# Changing an antibody one loop at a time against an MJ1316 domain protein

A leucine sits on a helical stretch of this target, right beside an aspartate, offering an antibody a greasy handhold next to a negative charge. The target is a bacterial MJ1316 RNA cyclic group end recognition domain-containing protein, and the binder was an antibody Fv, a paired heavy-chain and light-chain variable domain. All the structures here were predicted, and each outcome came from comparing computed interfaces, with nothing measured at the bench.

Target sequence: MARKKLTSREAYNRILWDKRLDRGAFTLGISDRHAGIEEMHFLDWNPCGDIPWHRIVWIKCGPTIVWARDQEEDALDSGRLPVRAWLEYPG

Starting design: VH: EVQLQQSGAELVKPGASVKLSCKASGYTSTSYLMHWVKQRPGRGLEWIGRIASYNDYTKYNLKFKSKATLTVDKPSSTAYMQLSSLTSEDSAVYYCARRDYPYSGDYDYWGQGTTLTVSS VL: QAVVTQESALTTSPGETVTLTCRSSTGAVTIINSPNWVQEKPRHLFTGLIGGTSNRFPGVPARFSGSLIGNKAALTITGAQTEDEAIYFCALQINGLRVFGGGTKLTVL

Residues are numbered sequentially along each chain, without a standard antibody numbering scheme.

In the starting model, that leucine, target Leu43, lay against heavy-chain Leu33, Tyr54 and Tyr101. Its neighbor Asp44 formed a salt bridge with heavy-chain Arg50. The heavy chain's CDR-H2 loop also reached target Asp22, Arg23 and Gly24, while light-chain Ile31 rested on target Ile51 and Pro52. Each mutant was built on the current lead, the best design up to that point, and compared with it.

## Leucine in place of heavy-chain Tyr54

With leucine in place of heavy-chain Tyr54, the model predicted essentially no change in binding. The tyrosine, in CDR-H2, had lain against target Arg23 and Leu43, whereas the shorter leucine made no lasting contact. Losing that packing cost little, which suggests the ring contributed less than it appeared to. The starting design remained the current lead.

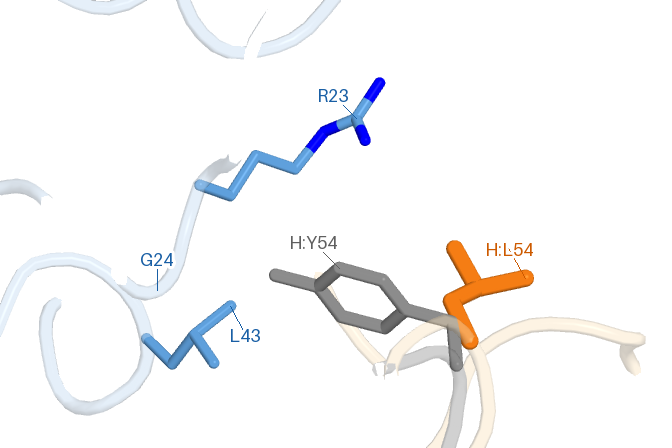
Leucine in place of heavy-chain Tyr54 near target Arg23, Gly24 and Leu43, with the old side chain in gray, the new one in orange and target residues in blue. Dashes in these pictures mark polar contacts in a single prediction; the description keeps to bonds found in a majority of the models.

## Lysine in place of light-chain Gly52

When lysine took the place of light-chain Gly52, the antibody was expected to bind far worse. This CDR-L2 glycine had just grazed target Asp50, and with lysine the complex could no longer be modelled with confidence.

A positive charge near an aspartate sounds attractive, but it needs room. Glycine lets a backbone approach closely and bend in ways other residues resist, so lysine may have crowded the target or distorted the loop. The glycine stayed.

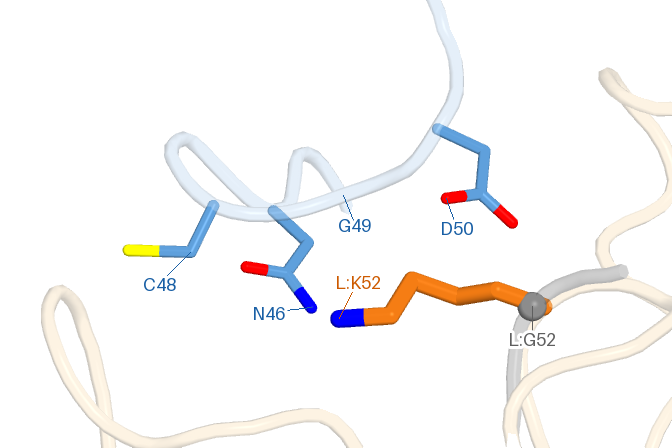
Lysine in place of light-chain Gly52, with target Asn46, Cys48, Gly49 and Asp50.

## Isoleucine in place of heavy-chain Tyr54, serine in place of Asn55

Putting isoleucine in place of heavy-chain Tyr54 and serine in place of heavy-chain Asn55 sent predicted binding upward. Isoleucine kept the packing against target Arg23 but let go of Leu43. Serine gave up the asparagine's hydrogen bond to target Asp22 and only brushed Asp22, Gly24 and Leu43.

The lost contacts do not explain a gain, although smaller side chains may have let CDR-H2 settle more comfortably. Neither change was tested alone, so the credit belongs to the pair. This mutant became the current lead.

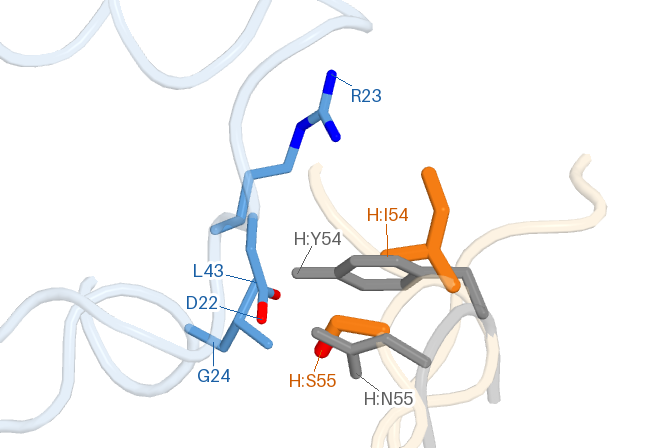
Isoleucine in place of heavy-chain Tyr54 and serine in place of Asn55, with target Asp22, Arg23, Gly24 and Leu43.

## Tyrosine in place of heavy-chain Leu33

Tyrosine in place of heavy-chain Leu33 hurt predicted binding badly. The CDR-H1 leucine had nestled against target Leu43, one nonpolar side chain on another, and the mutant yielded no reliable model of the complex. A long, rigid ring with a polar tip was probably too much for a space that suited leucine. The change was dropped.

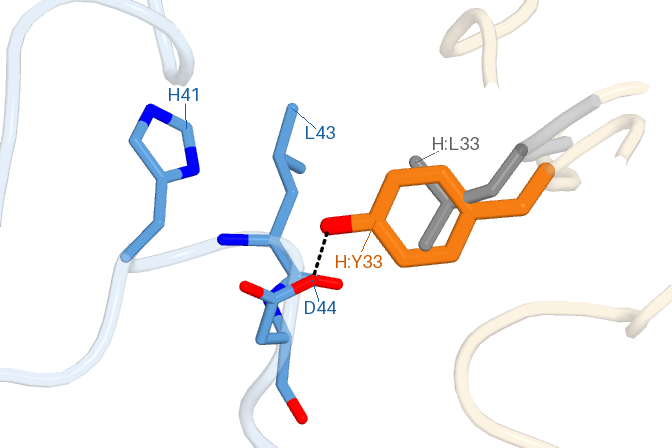
Tyrosine in place of heavy-chain Leu33, with target His41, Leu43 and Asp44.

## Glycine in place of light-chain Ser34

The mutant with glycine in place of light-chain Ser34 came out about level in predicted affinity. The CDR-L1 serine had only skimmed target Ile51, and glycine had no regular partner on the target. There was apparently little to lose by removing this side chain, and the current lead stood.

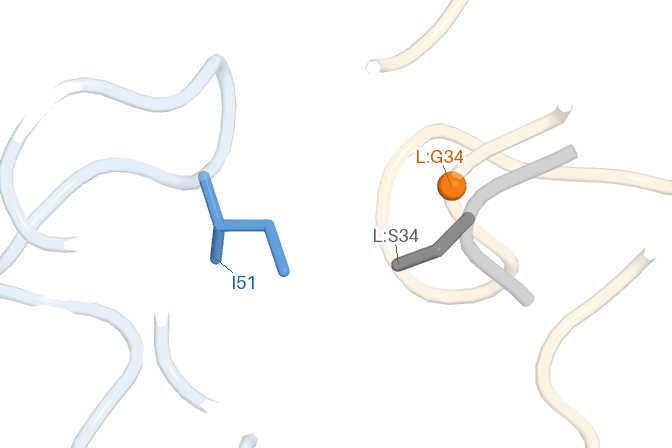
Glycine in place of light-chain Ser34, with target Ile51.

## Leucine in place of light-chain Pro35

With leucine in place of light-chain Pro35, computed binding stayed much the same. Neither residue at this CDR-L1 position held on to the target, but contacts shifted elsewhere. Light-chain Thr53 gained packing on target Asp50, and light-chain Arg98 formed a salt bridge with Asp44. Meanwhile, heavy-chain Ile54 left target Arg23, and heavy-chain Asp106 lost its hydrogen bond to Asn46. These shifts may have cancelled out, and the proline was kept.

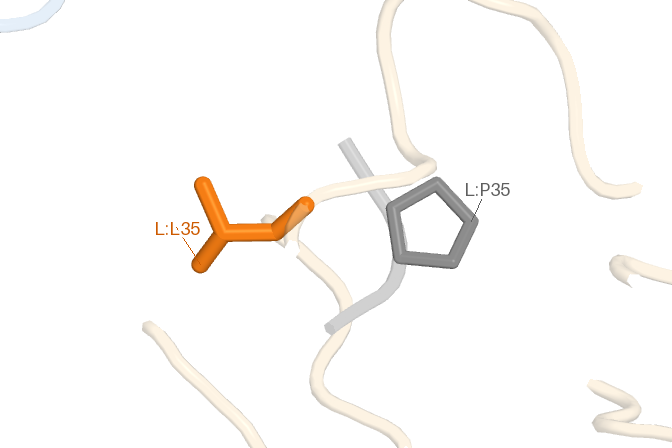
Leucine in place of light-chain Pro35, with no target residue close enough to be drawn.

## Isoleucine in place of heavy-chain Arg99

Given isoleucine in place of heavy-chain Arg99, the antibody was predicted to bind worse. The CDR-H3 arginine had lightly touched target Leu43, Asp44 and Trp45, and isoleucine kept none of this. Heavy-chain Ile54 also lost its packing on target Arg23, and light-chain Asn55 its hydrogen bond to Asp50.

A new salt bridge from heavy-chain Lys59 to target Asp44, plus packing of light-chain Ile32 on target Ile51, did not compensate. Arginine's reach and positive charge probably suited this acidic area better than its light contacts implied, and it was retained.

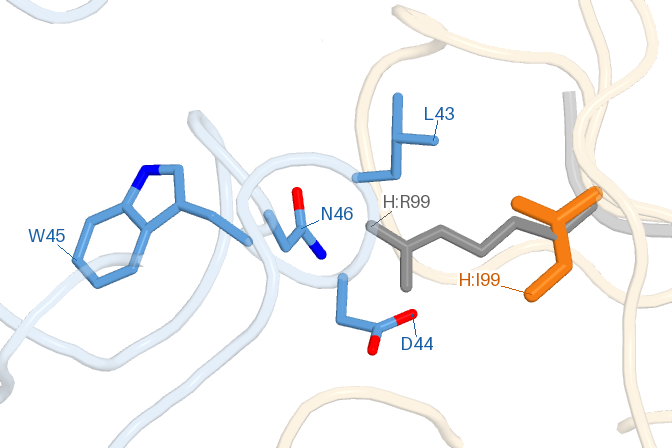
Isoleucine in place of heavy-chain Arg99, with target Leu43, Asp44, Trp45 and Asn46.

## Aspartate in place of heavy-chain Ala52

Aspartate in place of heavy-chain Ala52 moved modelled binding up. The CDR-H2 alanine had scarcely reached target Leu43, while aspartate packed against it and formed a salt bridge with target Arg23.

Other contacts gathered around the same target arginine: heavy-chain Ser31 hydrogen-bonded to it and heavy-chain Tyr101 packed against it. Light-chain Ile31 also gained packing on target Asp50. The negative charge plausibly held the flexible arginine where its neighbors could use it. This mutant became the current lead.

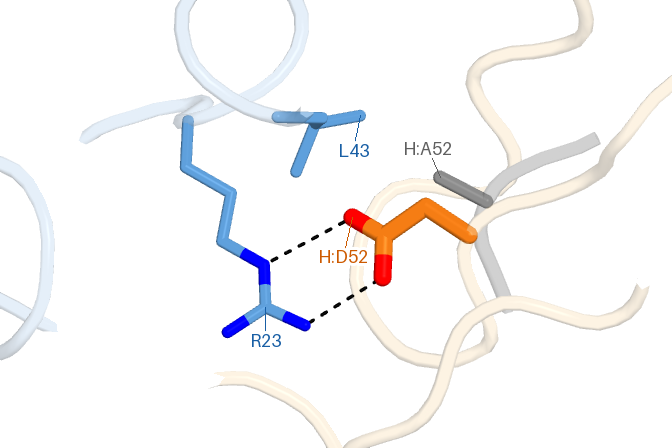
Aspartate in place of heavy-chain Ala52, with target Arg23 and Leu43.

## Phenylalanine in place of heavy-chain Tyr107

Phenylalanine in place of heavy-chain Tyr107 helped predicted binding. The change removed only a hydroxyl group, at a CDR-H3 position where neither ring made steady contact with the target. Elsewhere, light-chain Thr53 gained packing on target Asp50, and light-chain Gln93 lost a hydrogen bond to Asp44.

That trade does not clearly account for the gain, which may have come indirectly through the antibody's own packing. The phenylalanine was carried forward in the current lead.

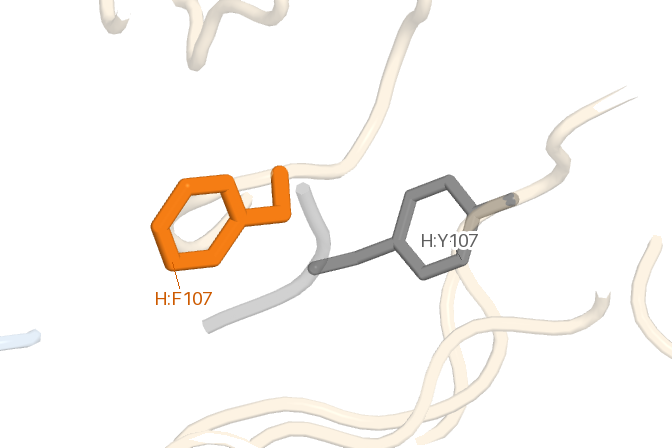
Phenylalanine in place of heavy-chain Tyr107, with no target residue close enough to be drawn.

## Tyrosine in place of heavy-chain Ile54, phenylalanine in place of light-chain Thr53

The mutant with tyrosine in place of heavy-chain Ile54 and phenylalanine in place of light-chain Thr53 showed a loss of predicted affinity. Tyrosine preserved the packing on target Arg23, added packing on Leu87 and hydrogen-bonded to the backbone of Lys19. In CDR-L2, phenylalanine lay against target Asp50 as threonine had, and added a hydrogen bond to it through its own backbone.

The richer contacts leave the loss unexplained. A nonpolar ring may have been a poor neighbor for an aspartate, but either change could have been responsible. Both were discarded.

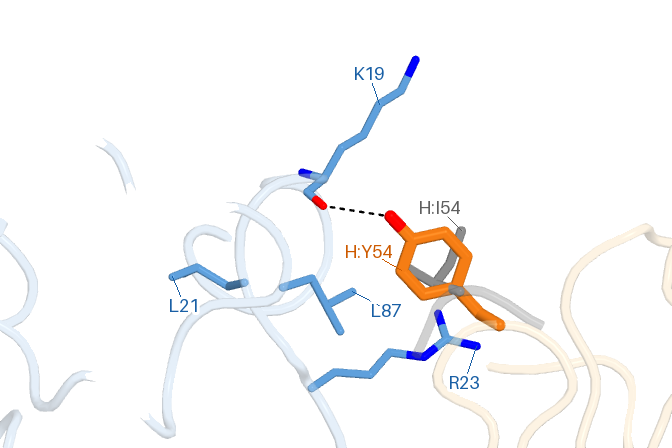
Tyrosine in place of heavy-chain Ile54, with target Lys19, Leu21, Arg23 and Leu87.

## Methionine in place of light-chain Ile31

Methionine in place of light-chain Ile31 made no real difference to computed binding. Both side chains packed against target Asp50 and Ile51. This CDR-L1 position seemed to accept a branched or a flexible hydrophobic residue about equally, and the current lead kept its isoleucine.

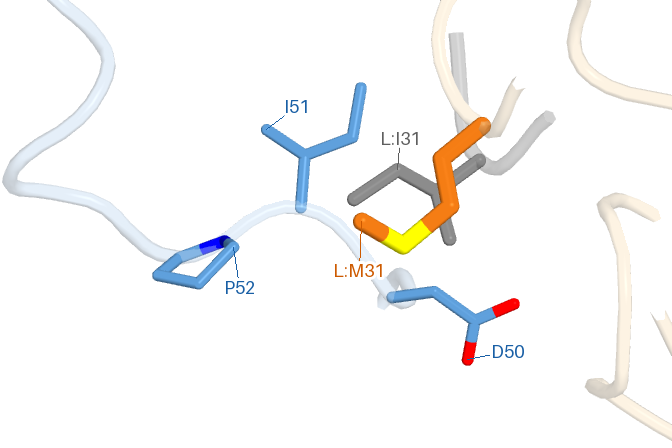
Methionine in place of light-chain Ile31, with target Asp50, Ile51 and Pro52.

## Asparagine in place of heavy-chain Gly105

With asparagine in place of heavy-chain Gly105, the antibody was expected to bind about equally well. The CDR-H3 glycine had barely met target Asn46, whereas asparagine hydrogen-bonded to it, as did the backbone of heavy-chain Tyr103. Light-chain Gln93 also regained its hydrogen bond to target Asp44.

Against that, light-chain Thr53 lost its packing on target Asp50, and light-chain Ser54 lost a backbone hydrogen bond to the same residue. Gains on one part of the target's loop seemingly offset losses on another, and the change was not kept.

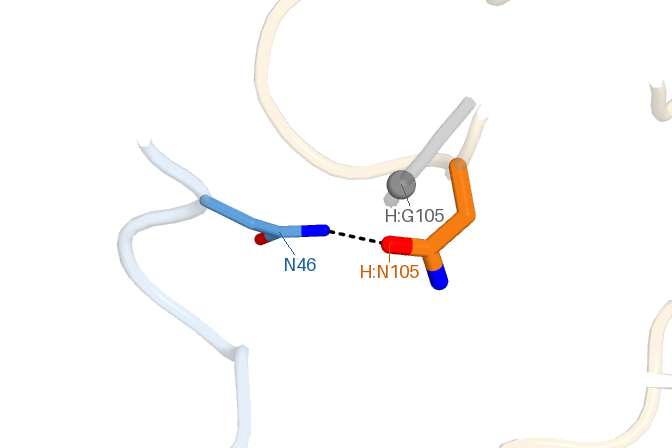
Asparagine in place of heavy-chain Gly105, with target Asn46.

## Glutamine in place of heavy-chain Asp52

Glutamine in place of heavy-chain Asp52 turned predicted binding downward. It still packed against target Leu43, but the salt bridge and packing with Arg23 disappeared, and heavy-chain Ile54 lost touch with that arginine too. New hydrogen bonds between light-chain Thr53 and target Asp50 did not make up the difference.

Aspartate had now outperformed both small, nonpolar alanine and longer, neutral glutamine. Charge was the likeliest reason, though length may also have mattered. The aspartate stayed.

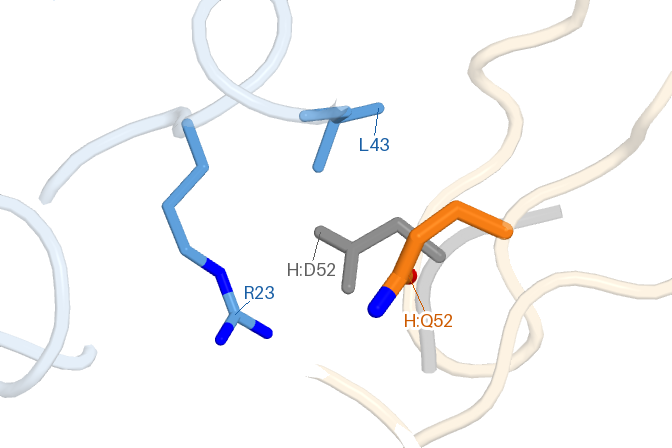
Glutamine in place of heavy-chain Asp52, with target Arg23 and Leu43.

## Leucine in place of heavy-chain Tyr57, arginine in place of light-chain Ser34

Leucine in place of heavy-chain Tyr57, together with arginine in place of light-chain Ser34, greatly weakened modelled binding. The CDR-H2 tyrosine had covered target Gly24, His41 and Leu43, and leucine missed His41. The serine had by now only a faint contact with target Asn46, while arginine packed on Met40 and hydrogen-bonded to the backbone of Asp44.

Elsewhere, heavy-chain Arg99 gained packing on target Asn46, and heavy-chain Tyr101 bonded to the backbone of Leu43. At target Asp50, a hydrogen bond from light-chain Ser54 gave way to one from the backbone of light-chain Thr53. The missing ring or the bulky arginine could have caused the drop, but this mutant could not separate them. Neither was kept.

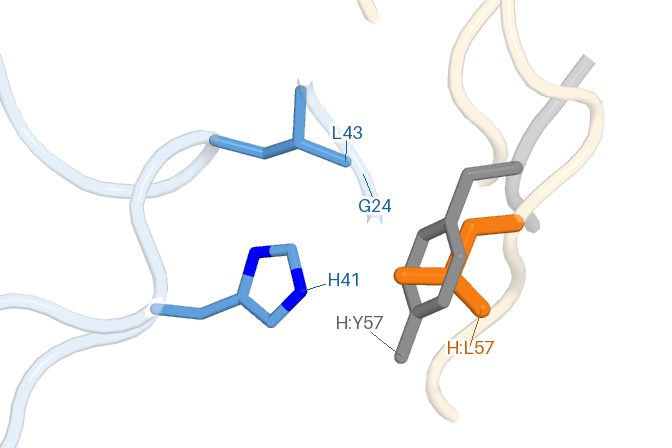
Leucine in place of heavy-chain Tyr57, with target Gly24, His41 and Leu43.

## Valine in place of light-chain Gln93

The mutant with valine in place of light-chain Gln93 suffered a large loss of predicted affinity. The CDR-L3 glutamine had packed against target Asp44, and valine made no stable contact. Heavy-chain Tyr101 gained a hydrogen bond to the backbone of target Leu43, to little avail.

Glutamine's own hydrogen bond to Asp44 was already absent in the current lead, so losing it cannot be the explanation. More likely, short, nonpolar valine left a gap and a poorer environment for the target's charge. The glutamine was retained.

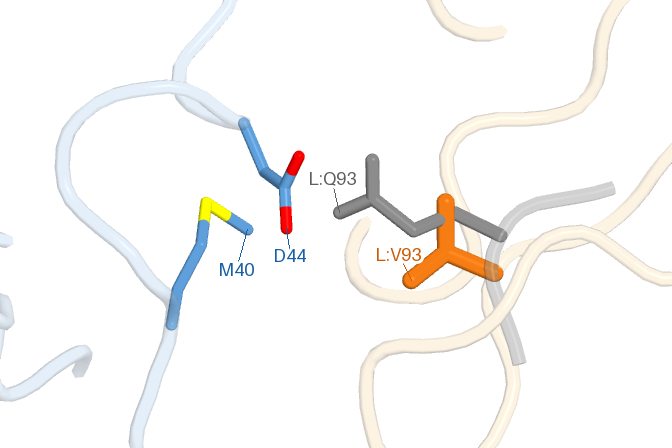
Valine in place of light-chain Gln93, with target Met40 and Asp44.

## The final design

The best design overall carried aspartate in place of Ala52, isoleucine in place of Tyr54, serine in place of Asn55 and phenylalanine in place of Tyr107, all in the heavy chain. It was predicted to bind far better than the starting design, with a confidently modelled interface.

Final design: VH: EVQLQQSGAELVKPGASVKLSCKASGYTSTSYLMHWVKQRPGRGLEWIGRIDSISDYTKYNLKFKSKATLTVDKPSSTAYMQLSSLTSEDSAVYYCARRDYPYSGDFDYWGQGTTLTVSS VL: QAVVTQESALTTSPGETVTLTCRSSTGAVTIINSPNWVQEKPRHLFTGLIGGTSNRFPGVPARFSGSLIGNKAALTITGAQTEDEAIYFCALQINGLRVFGGGTKLTVL

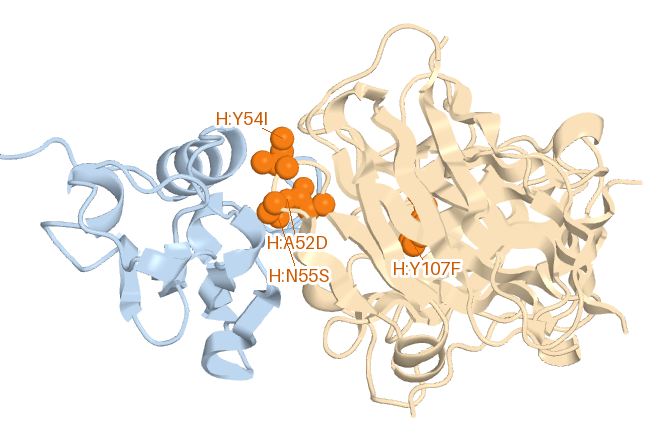
The whole final complex, with the target in pale blue, the binder in pale orange and the side chains that differ from the start as orange spheres.

## What this target wants from a binder

At target Arg23, the predictions favored a short, negatively charged partner, heavy-chain Asp52, supported by heavy-chain Ser31, Ile54 and Tyr101. Isoleucine and serine at heavy-chain positions 54 and 55 were favored as a pair. At target Leu43, the models preferred the modest hydrophobic bulk of heavy-chain Leu33, with heavy-chain Tyr57 alongside, although that tyrosine was never changed alone.

Around target Asp44, the predictions favored long polar or positive side chains. Heavy-chain Arg50 and light-chain Arg98 supplied salt bridges, light-chain Gln93 packed against it, and heavy-chain Arg99 hydrogen-bonded to the neighboring Trp45 backbone. Target Asp50 was held by the small light-chain residues Gly52, Thr53 and Ser54, with isoleucine or methionine serving at light-chain position 31. Away from the contact surface, phenylalanine was preferred to tyrosine at heavy-chain position 107.

The predictions argued against extra bulk at heavy-chain Leu33 or light-chain Gly52, removing the charge at heavy-chain Asp52, and putting short hydrophobic residues in place of heavy-chain Arg99 or light-chain Gln93. Added contacts alone were a poor guide, and the models appeared to favor side chains whose size and charge matched the patch in front of them.